Biochemist: What are the two sequences?

Structural biologist: The target is RNA polymerase subunit sigma-70 from Clostridia, possibly just one domain of it: MKKEDLRGKKYLESLLWYGTEIGEKTAELAYWQAAGGYSSGTSEADEILEREVELERLIRTLTQKKLDATRMIDEIQDPVARAVLRRRYILGDTWAKVAESCGGMSERNAHYVHDIALFDFEKIFTEE

The starting binder is a nanobody: EVQLVESGGGLVQAGGSLRLSCVASGIISDDSIMAWYRQPPGNERDWVATIILTLTKYADSVKGRFTVSRDNAKNTLYLQMNSLEPEDTATYYCWDDDAKIWGQGTLVTVSS

In silico complex, binder last:
Amino acid sequence: MKKEDLRGKKYLESLLWYGTEIGEKTAELAYWQAAGGYSSGTSEADEILEREVELERLIRTLTQKKLDATRMIDEIQDPVARAVLRRRYILGDTWAKVAESCGGMSERNAHYVHDIALFDFEKIFTEE
Amino acid sequence: EVQLVESGGGLVQAGGSLRLSCVASGIISDDSIMAWYRQPPGNERDWVATIILTLTKYADSVKGRFTVSRDNAKNTLYLQMNSLEPEDTATYYCWDDDAKIWGQGTLVTVSS
Repeated sequence: MKKEDLRGKKYLESLLWYGTEIGEKTAELAYWQAAGGYSSGTSEADEILEREVELERLIRTLTQKKLDATRMIDEIQDPVARAVLRRRYILGDTWAKVAESCGGMSERNAHYVHDIALFDFEKIFTEE
Repeated sequence: EVQLVESGGGLVQAGGSLRLSCVASGIISDDSIMAWYRQPPGNERDWVATIILTLTKYADSVKGRFTVSRDNAKNTLYLQMNSLEPEDTATYYCWDDDAKIWGQGTLVTVSS
């Protein structure tokens, strides 16, 4: 099985944009929560409330997916593999930062560790 | 076991349109994360689009041409593909993030 065909790899790659969306939706939610105090009982107030509910559901859904991935990464036995995957996919670090933070390795070596870590993750991912 | 079945693929001329369907064996909740991926011949499976509640997100290569939607009453995910290009030729797969499964795929061939 090639690393490109790993289901876990595609699952982890999707997390990279979830973090950005969580941040953006959280900021928008705070904006609408502050705005909701000046139009009670109007159609605008109803629309604001509906948007807040939608944003809360989106944030919760995306956050839960990152938490689920964190639990699976934590099951990996190799601590360097866990660190690389956590840094890359949960924290959203660039490869340069992953390499620096995981013992000051080269980016090439970080990619090598990552490729091995993906196979470790796949075993856990397919068993759950 | 949950299963996903894609349909709607086929041969189409460049500039044409197709609508893909993905029917799930169970109920798709509003909170389910569903996605479309595609695998061009000889290449890896690439992300195309995702839908989460009312949020949709698209790969840059398909923005403005493809639209993902779902009908929860029919347990069906859709991909409307417009302005098709030969580079869109691929087997298209539905993905259910909760069940962690792919469908069997449906082949789309776009001729020049």

Numbering runs sequentially along each chain, without an antibody scheme. All structures and binding outcomes here are computed predictions, not measurements.

Biochemist: Where does the nanobody sit?

Structural biologist: On a mostly helical surface. Its CDR2 lies against the target's W17, E21, E54, R57, L58, T61 and L62. CDR1 reaches Y18, R57, T61 and K65, CDR3 meets Y11, K65 and F125, and the framework touches E4, R7 and K10.

Biochemist: What does W95M do in the binder's CDR3?

Structural biologist: Predicted binding is essentially unchanged. The tryptophan rests against the target's F125, while methionine only grazes R7, and the binder's E44 leaves the target's E4. The ring seems dispensable here, but the starting design remains the reference.

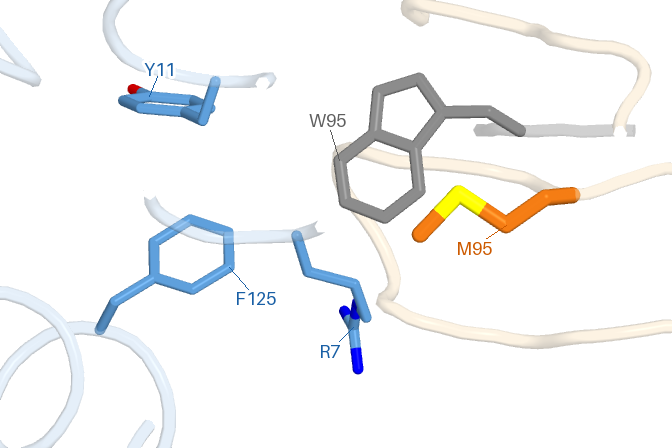
W95M near the target's R7, Y11 and F125, with the old side chain gray, the new one orange and target residues blue. Each close-up shows one of several predicted models, with close polar atoms joined by dashes; the discussion ignores those that don't recur across predictions.

Biochemist: And L55R, in CDR2?

Structural biologist: Predicted binding is far weaker. Leucine nestles against the target's E21 and L58, whereas the mutant cannot be placed reliably. Arginine might in principle pair with E21, but this partly greasy spot probably suits a long, charged side chain poorly.

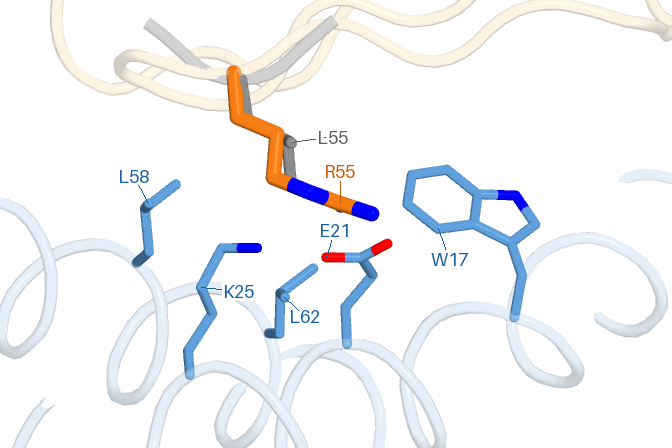
L55R laid onto the reference pose, with the target's W17, E21, L58 and L62.

Biochemist: What about D30Y in CDR1?

Structural biologist: The modelled interface deteriorates. The aspartate only brushes the target's R57, and with tyrosine the binder's position becomes uncertain. A negative charge near that arginine may help more than so light a contact suggests.

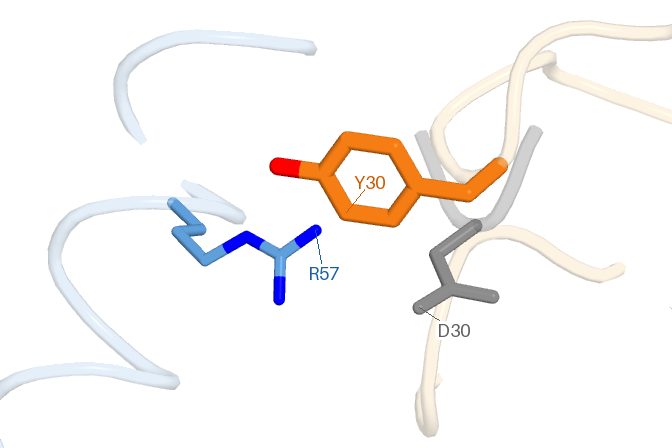
D30Y laid onto the reference pose beside the target's R57.

Biochemist: How does L55G fare?

Structural biologist: Predicted binding is much weaker, with no dependable pose. Glycine removes the side chain that meets the target's E21 and L58, presumably leaving a gap and loosening the loop.

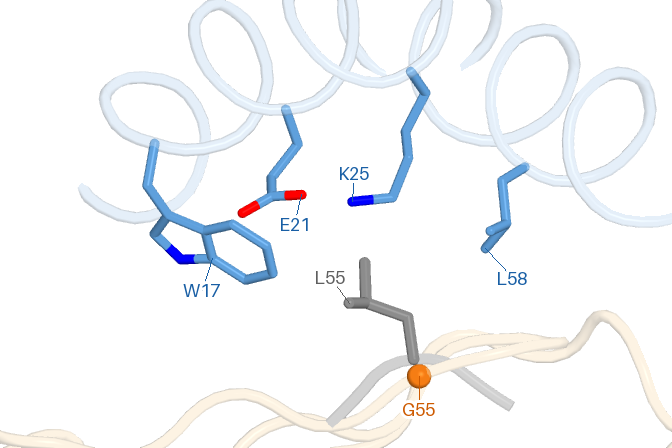
L55G laid onto the reference pose, with the target's W17, E21 and L58.

Biochemist: What happens with D97E in CDR3?

Structural biologist: The modelled interface improves greatly, and this mutant becomes the reference. Aspartate touches the target's Y11 and forms a salt bridge with K65. Glutamate, one methylene longer, keeps only Y11, and the binder's E44 again leaves E4. Its reach may fit better, but the contacts don't explain the gain.

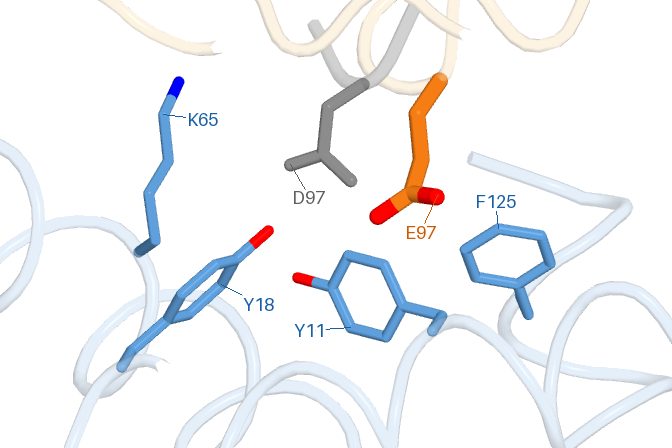
D97E among the target's Y11, Y18, K65 and F125.

Biochemist: What of L53D, T54Q and K57R together in CDR2?

Structural biologist: Predicted binding becomes far weaker. In the reference, L53 lies against the target's R57, L58 and T61, T54 hydrogen-bonds to E54, and K57 leans on W17. The mutant has no trustworthy placement. Losing the leucine's nonpolar surface could matter, but the changes can't be separated.

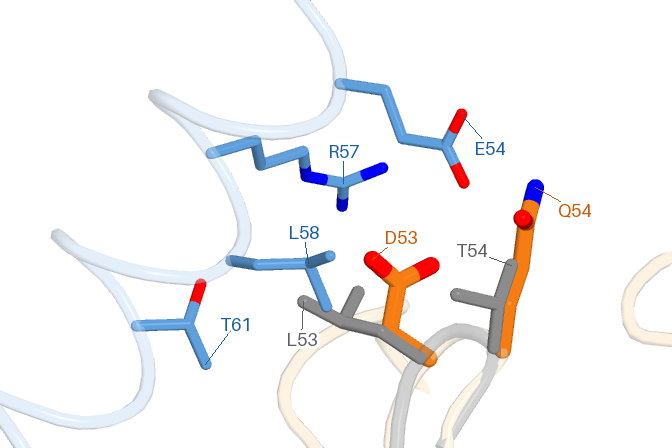
L53D and T54Q laid onto the reference pose, with the target's E54, R57, L58 and T61.

Biochemist: And T54V alone?

Structural biologist: It gives weaker predicted binding. Valine resembles threonine in shape but lacks the hydroxyl, so the hydrogen bond to the target's E54 gives way to contact with L58. That polar link appears to be worth more.

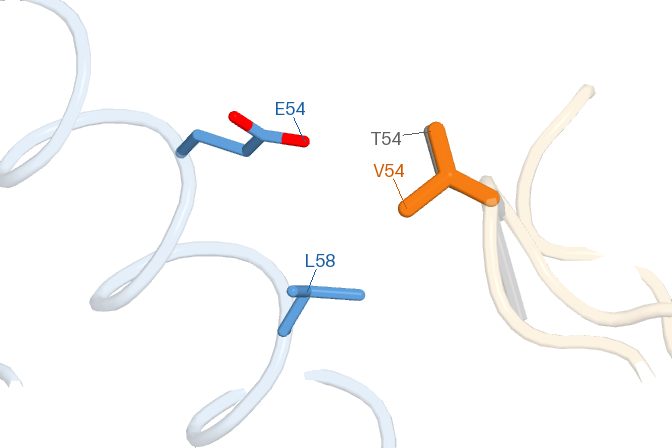
T54V beside the target's E54 and L58.

Biochemist: What does L55I do?

Structural biologist: The modelled interface deteriorates sharply. In this reference, leucine fits among the target's W17, E21, L58 and L62, while the isoleucine mutant finds no reliable pose. Both are hydrophobic and equal in size, so branching next to the backbone probably spoils the fit.

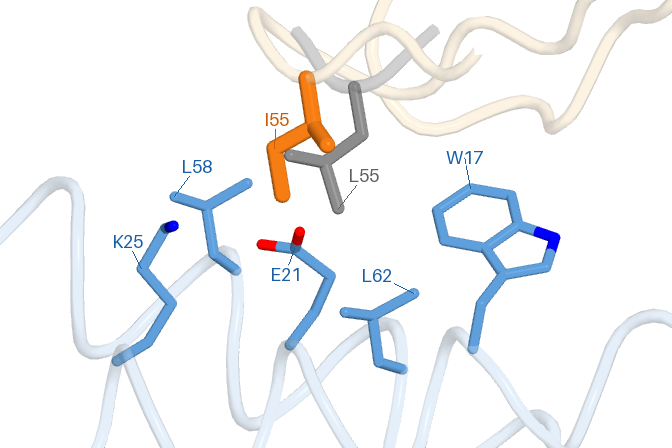
L55I with the target's W17, E21, L58 and L62.

Biochemist: And I52L, also in CDR2?

Structural biologist: Predicted binding is much weaker. Isoleucine contacts the target's W17, T61, L62 and K65. Leucine meets W17, Y18 and E21 instead, and the binder's L53 loses R57. In this background, the different branching seems to pull the loop off its seat.

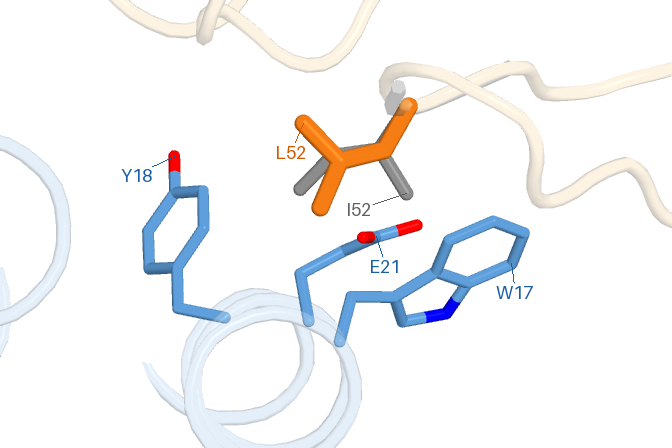
I52L near the target's W17, Y18 and E21, with the old binder laid onto the new pose.

Biochemist: How about the binder's K57Q?

Structural biologist: The modelled interface is about as good as before, and the reference stays. Both side chains lie against the target's W17, so the positive charge appears unnecessary.

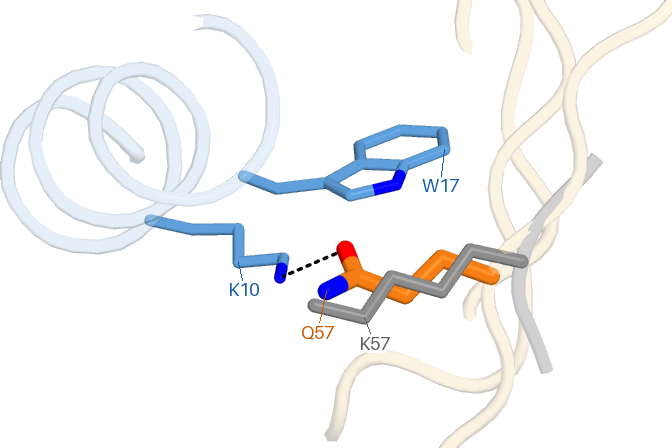
K57Q near the target's K10 and W17.

Biochemist: What comes of combining D30S and D31Y in CDR1 with L53N?

Structural biologist: Far weaker predicted binding. The reference's D30 forms a salt bridge with the target's R57, D31 makes a backbone hydrogen bond with K65, and L53 covers R57, L58 and T61. The mutant's placement is uncertain. It sheds both acidic and nonpolar groups, and either loss could be responsible.

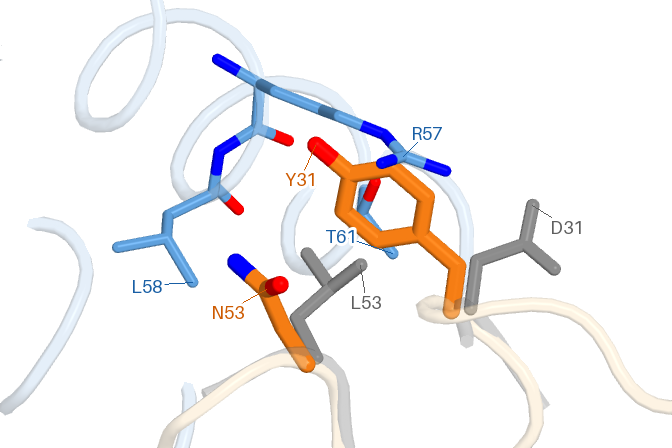
D31Y and L53N laid onto the reference pose, with the target's R57, L58 and T61.

Biochemist: And W95Q?

Structural biologist: The modelled interface deteriorates. Tryptophan now rests on the target's R7, while glutamine holds no lasting contact. The binder's D31 gains T61, but its T50 loses W17. Since methionine is tolerated in the starting design, nonpolar bulk may be what helps here.

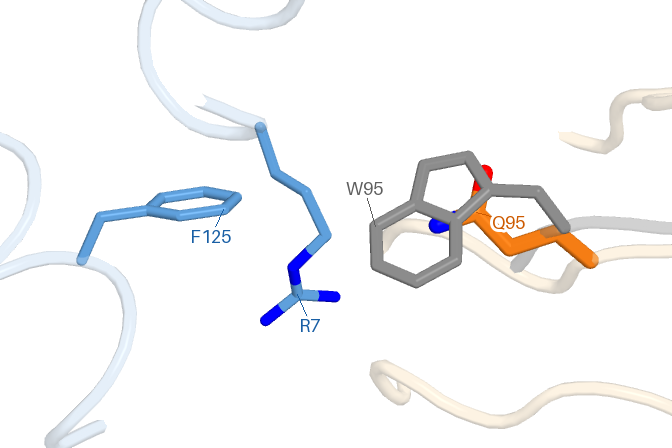
W95Q near the target's R7 and F125.

Biochemist: What about L55M?

Structural biologist: Predicted binding is far weaker. Methionine retains the target's W17, E21 and L62 but misses L58, and the binder's E44 comes close to the like-charged E4. A flexible, unbranched chain apparently cannot fill the spot as leucine does.

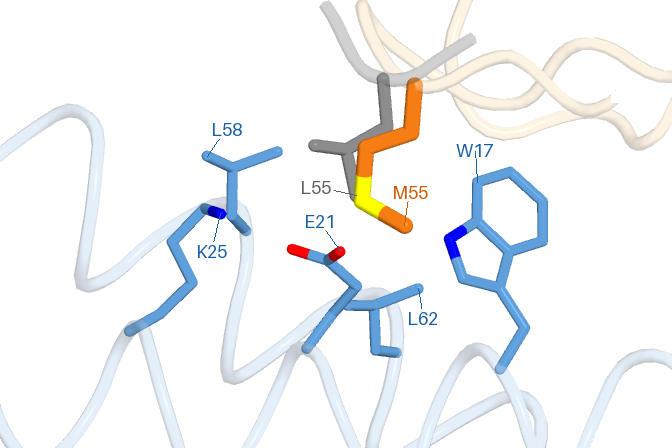
L55M among the target's W17, E21, L58 and L62.

Biochemist: What does I33V do in CDR1?

Structural biologist: Predicted binding is stronger, making this the new reference. Isoleucine touches the target's Y18 and K65, and the smaller valine only K65. Trimming a methyl group may relieve crowding, though the contacts alone don't show that.

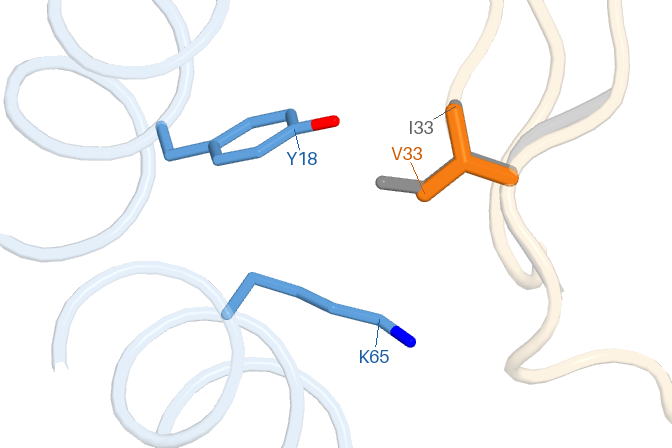
I33V beside the target's Y18 and K65.

Biochemist: How do T50L and L53E in CDR2 fare with W95F?

Structural biologist: The modelled interface deteriorates badly. Position 50 still touches the target's W17. E53 keeps L58 and T61, adding a salt bridge to R57 and a hydrogen bond to T61, while F95 only skims R7. Burying a carboxylate may cost more than those bonds repay, but no single change can be blamed.

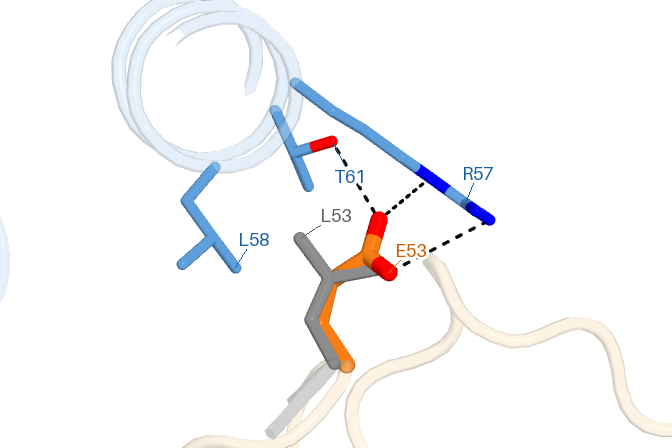
L53E with the target's R57, L58 and T61.

Biochemist: And S32D in CDR1 with I52L and K57N?

Structural biologist: The modelled interface improves, and all three carry forward into the reference. Position 32 has no persistent contact before or after, and N57 keeps the target's W17. L52 holds T61 and K65, exchanging W17 and L62 for Y18, while the binder's D31 gains a salt bridge to R57. Given the earlier I52L result, leucine's effect seems to depend on its surroundings, perhaps on room left by V33. No change earns the credit alone.

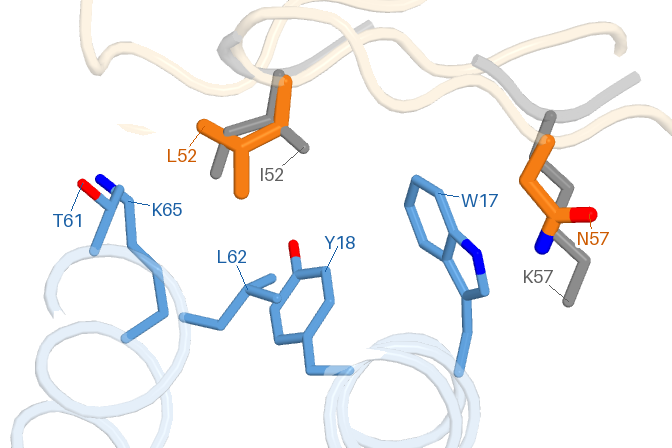
I52L and K57N with the target's W17, Y18, T61, L62 and K65.

Biochemist: What about L55Q and T56S in CDR2, plus K100R in CDR3?

Structural biologist: Predicted binding is much weaker, and the pose is unresolved. In the reference, L55 fills its hydrophobic niche, T56 grazes the target's W17, and K100 lies against F125 while hydrogen-bonding to the backbone of F125 and E128. The other substitutions at 55 make L55Q a suspect, though it isn't isolated.

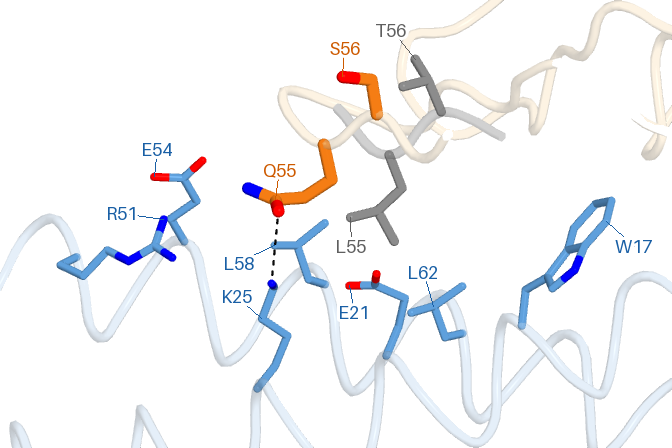
L55Q and T56S laid onto the reference pose, with the target's W17, E21, L58 and L62.

Biochemist: And T56K, N57S and E97D?

Structural biologist: The modelled interface deteriorates greatly. K56 loses the light touch on the target's W17, which S57 still meets. D97 keeps Y11, regains the K65 salt bridge and hydrogen-bonds to Y18. The binder's E44 pairs with the target's K9 and K10, and R45 makes a backbone hydrogen bond to K10. However, its W47 loses K10, and D31 loses T61 and K65. This fits the earlier preference for glutamate at 97, although the other changes may contribute.

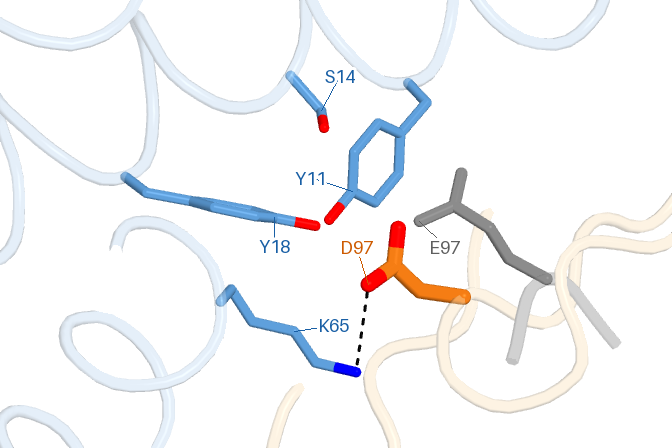
E97D among the target's Y11, S14, Y18 and K65.

Biochemist: What do D31N, L52K and K100L do?

Structural biologist: They give far weaker predicted binding, in a different pose. N31 loses the aspartate's hold on the target's R57, T61 and K65, and K52 loses the leucine's on Y18, T61 and K65. L100 leaves F125 and E128 and merely brushes the target's R87, S101 and G103. Each change alters charge at a contact, so any could dislodge the binder.

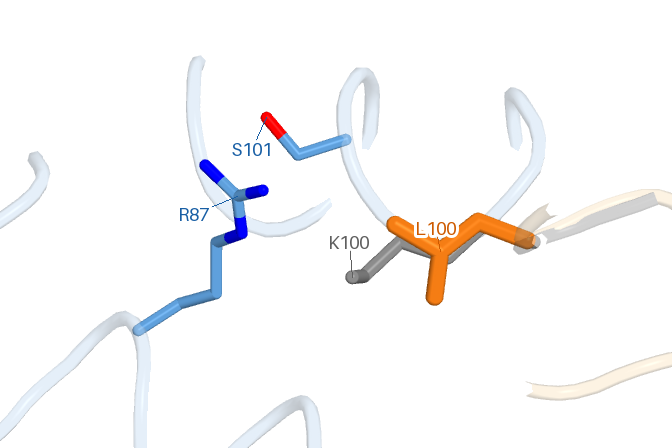
K100L near the target's R87 and S101, with the old binder laid onto the new pose.

Biochemist: Which design comes out best overall?

Structural biologist: The one carrying S32D, I33V, I52L, K57N and D97E. Its interface is confidently modelled, and predicted binding is far stronger than at the start.

Its sequence is: EVQLVESGGGLVQAGGSLRLSCVASGIISDDDVMAWYRQPPGNERDWVATILLTLTNYADSVKGRFTVSRDNAKNTLYLQMNSLEPEDTATYYCWDEDAKIWGQGTLVTVSS

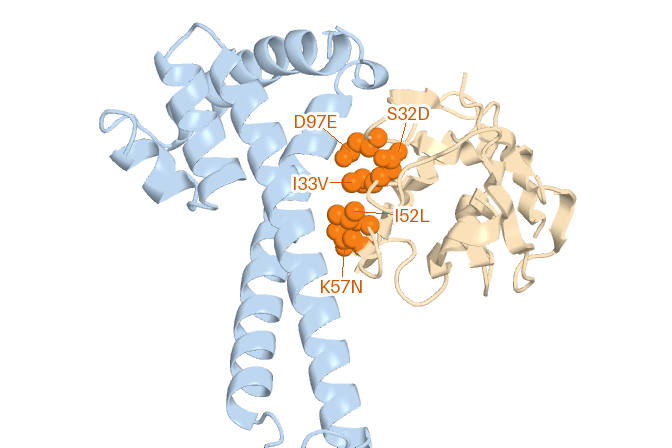
The final complex, with the target pale blue, the binder pale orange and side chains that differ from the start as orange spheres.

Biochemist: So what does this target want from a binder?

Structural biologist: The predictions favor a closely fitted, largely hydrophobic CDR2. The clearest preference is leucine at 55, against the target's W17, E21, L58 and L62. They also favor a hydroxyl at 54 and, less certainly, leucine at 53. Position 52 takes isoleucine or leucine depending on its neighbors, while 57 can touch W17 without a charge.

Around that core, they favor the smaller valine at 33, glutamate at 97 against Y11, and nonpolar bulk at 95. The best design also keeps acidic D30 and D31 near the target's R57, D98 paired with K65, and K100 by F125 and E128, though only D30 is tested alone.

They argue against replacing L55, even conservatively, and against combinations that make 52 or 53 polar or charged. Extra salt bridges are no guarantee either, since the modelled interface can gain them and still deteriorate.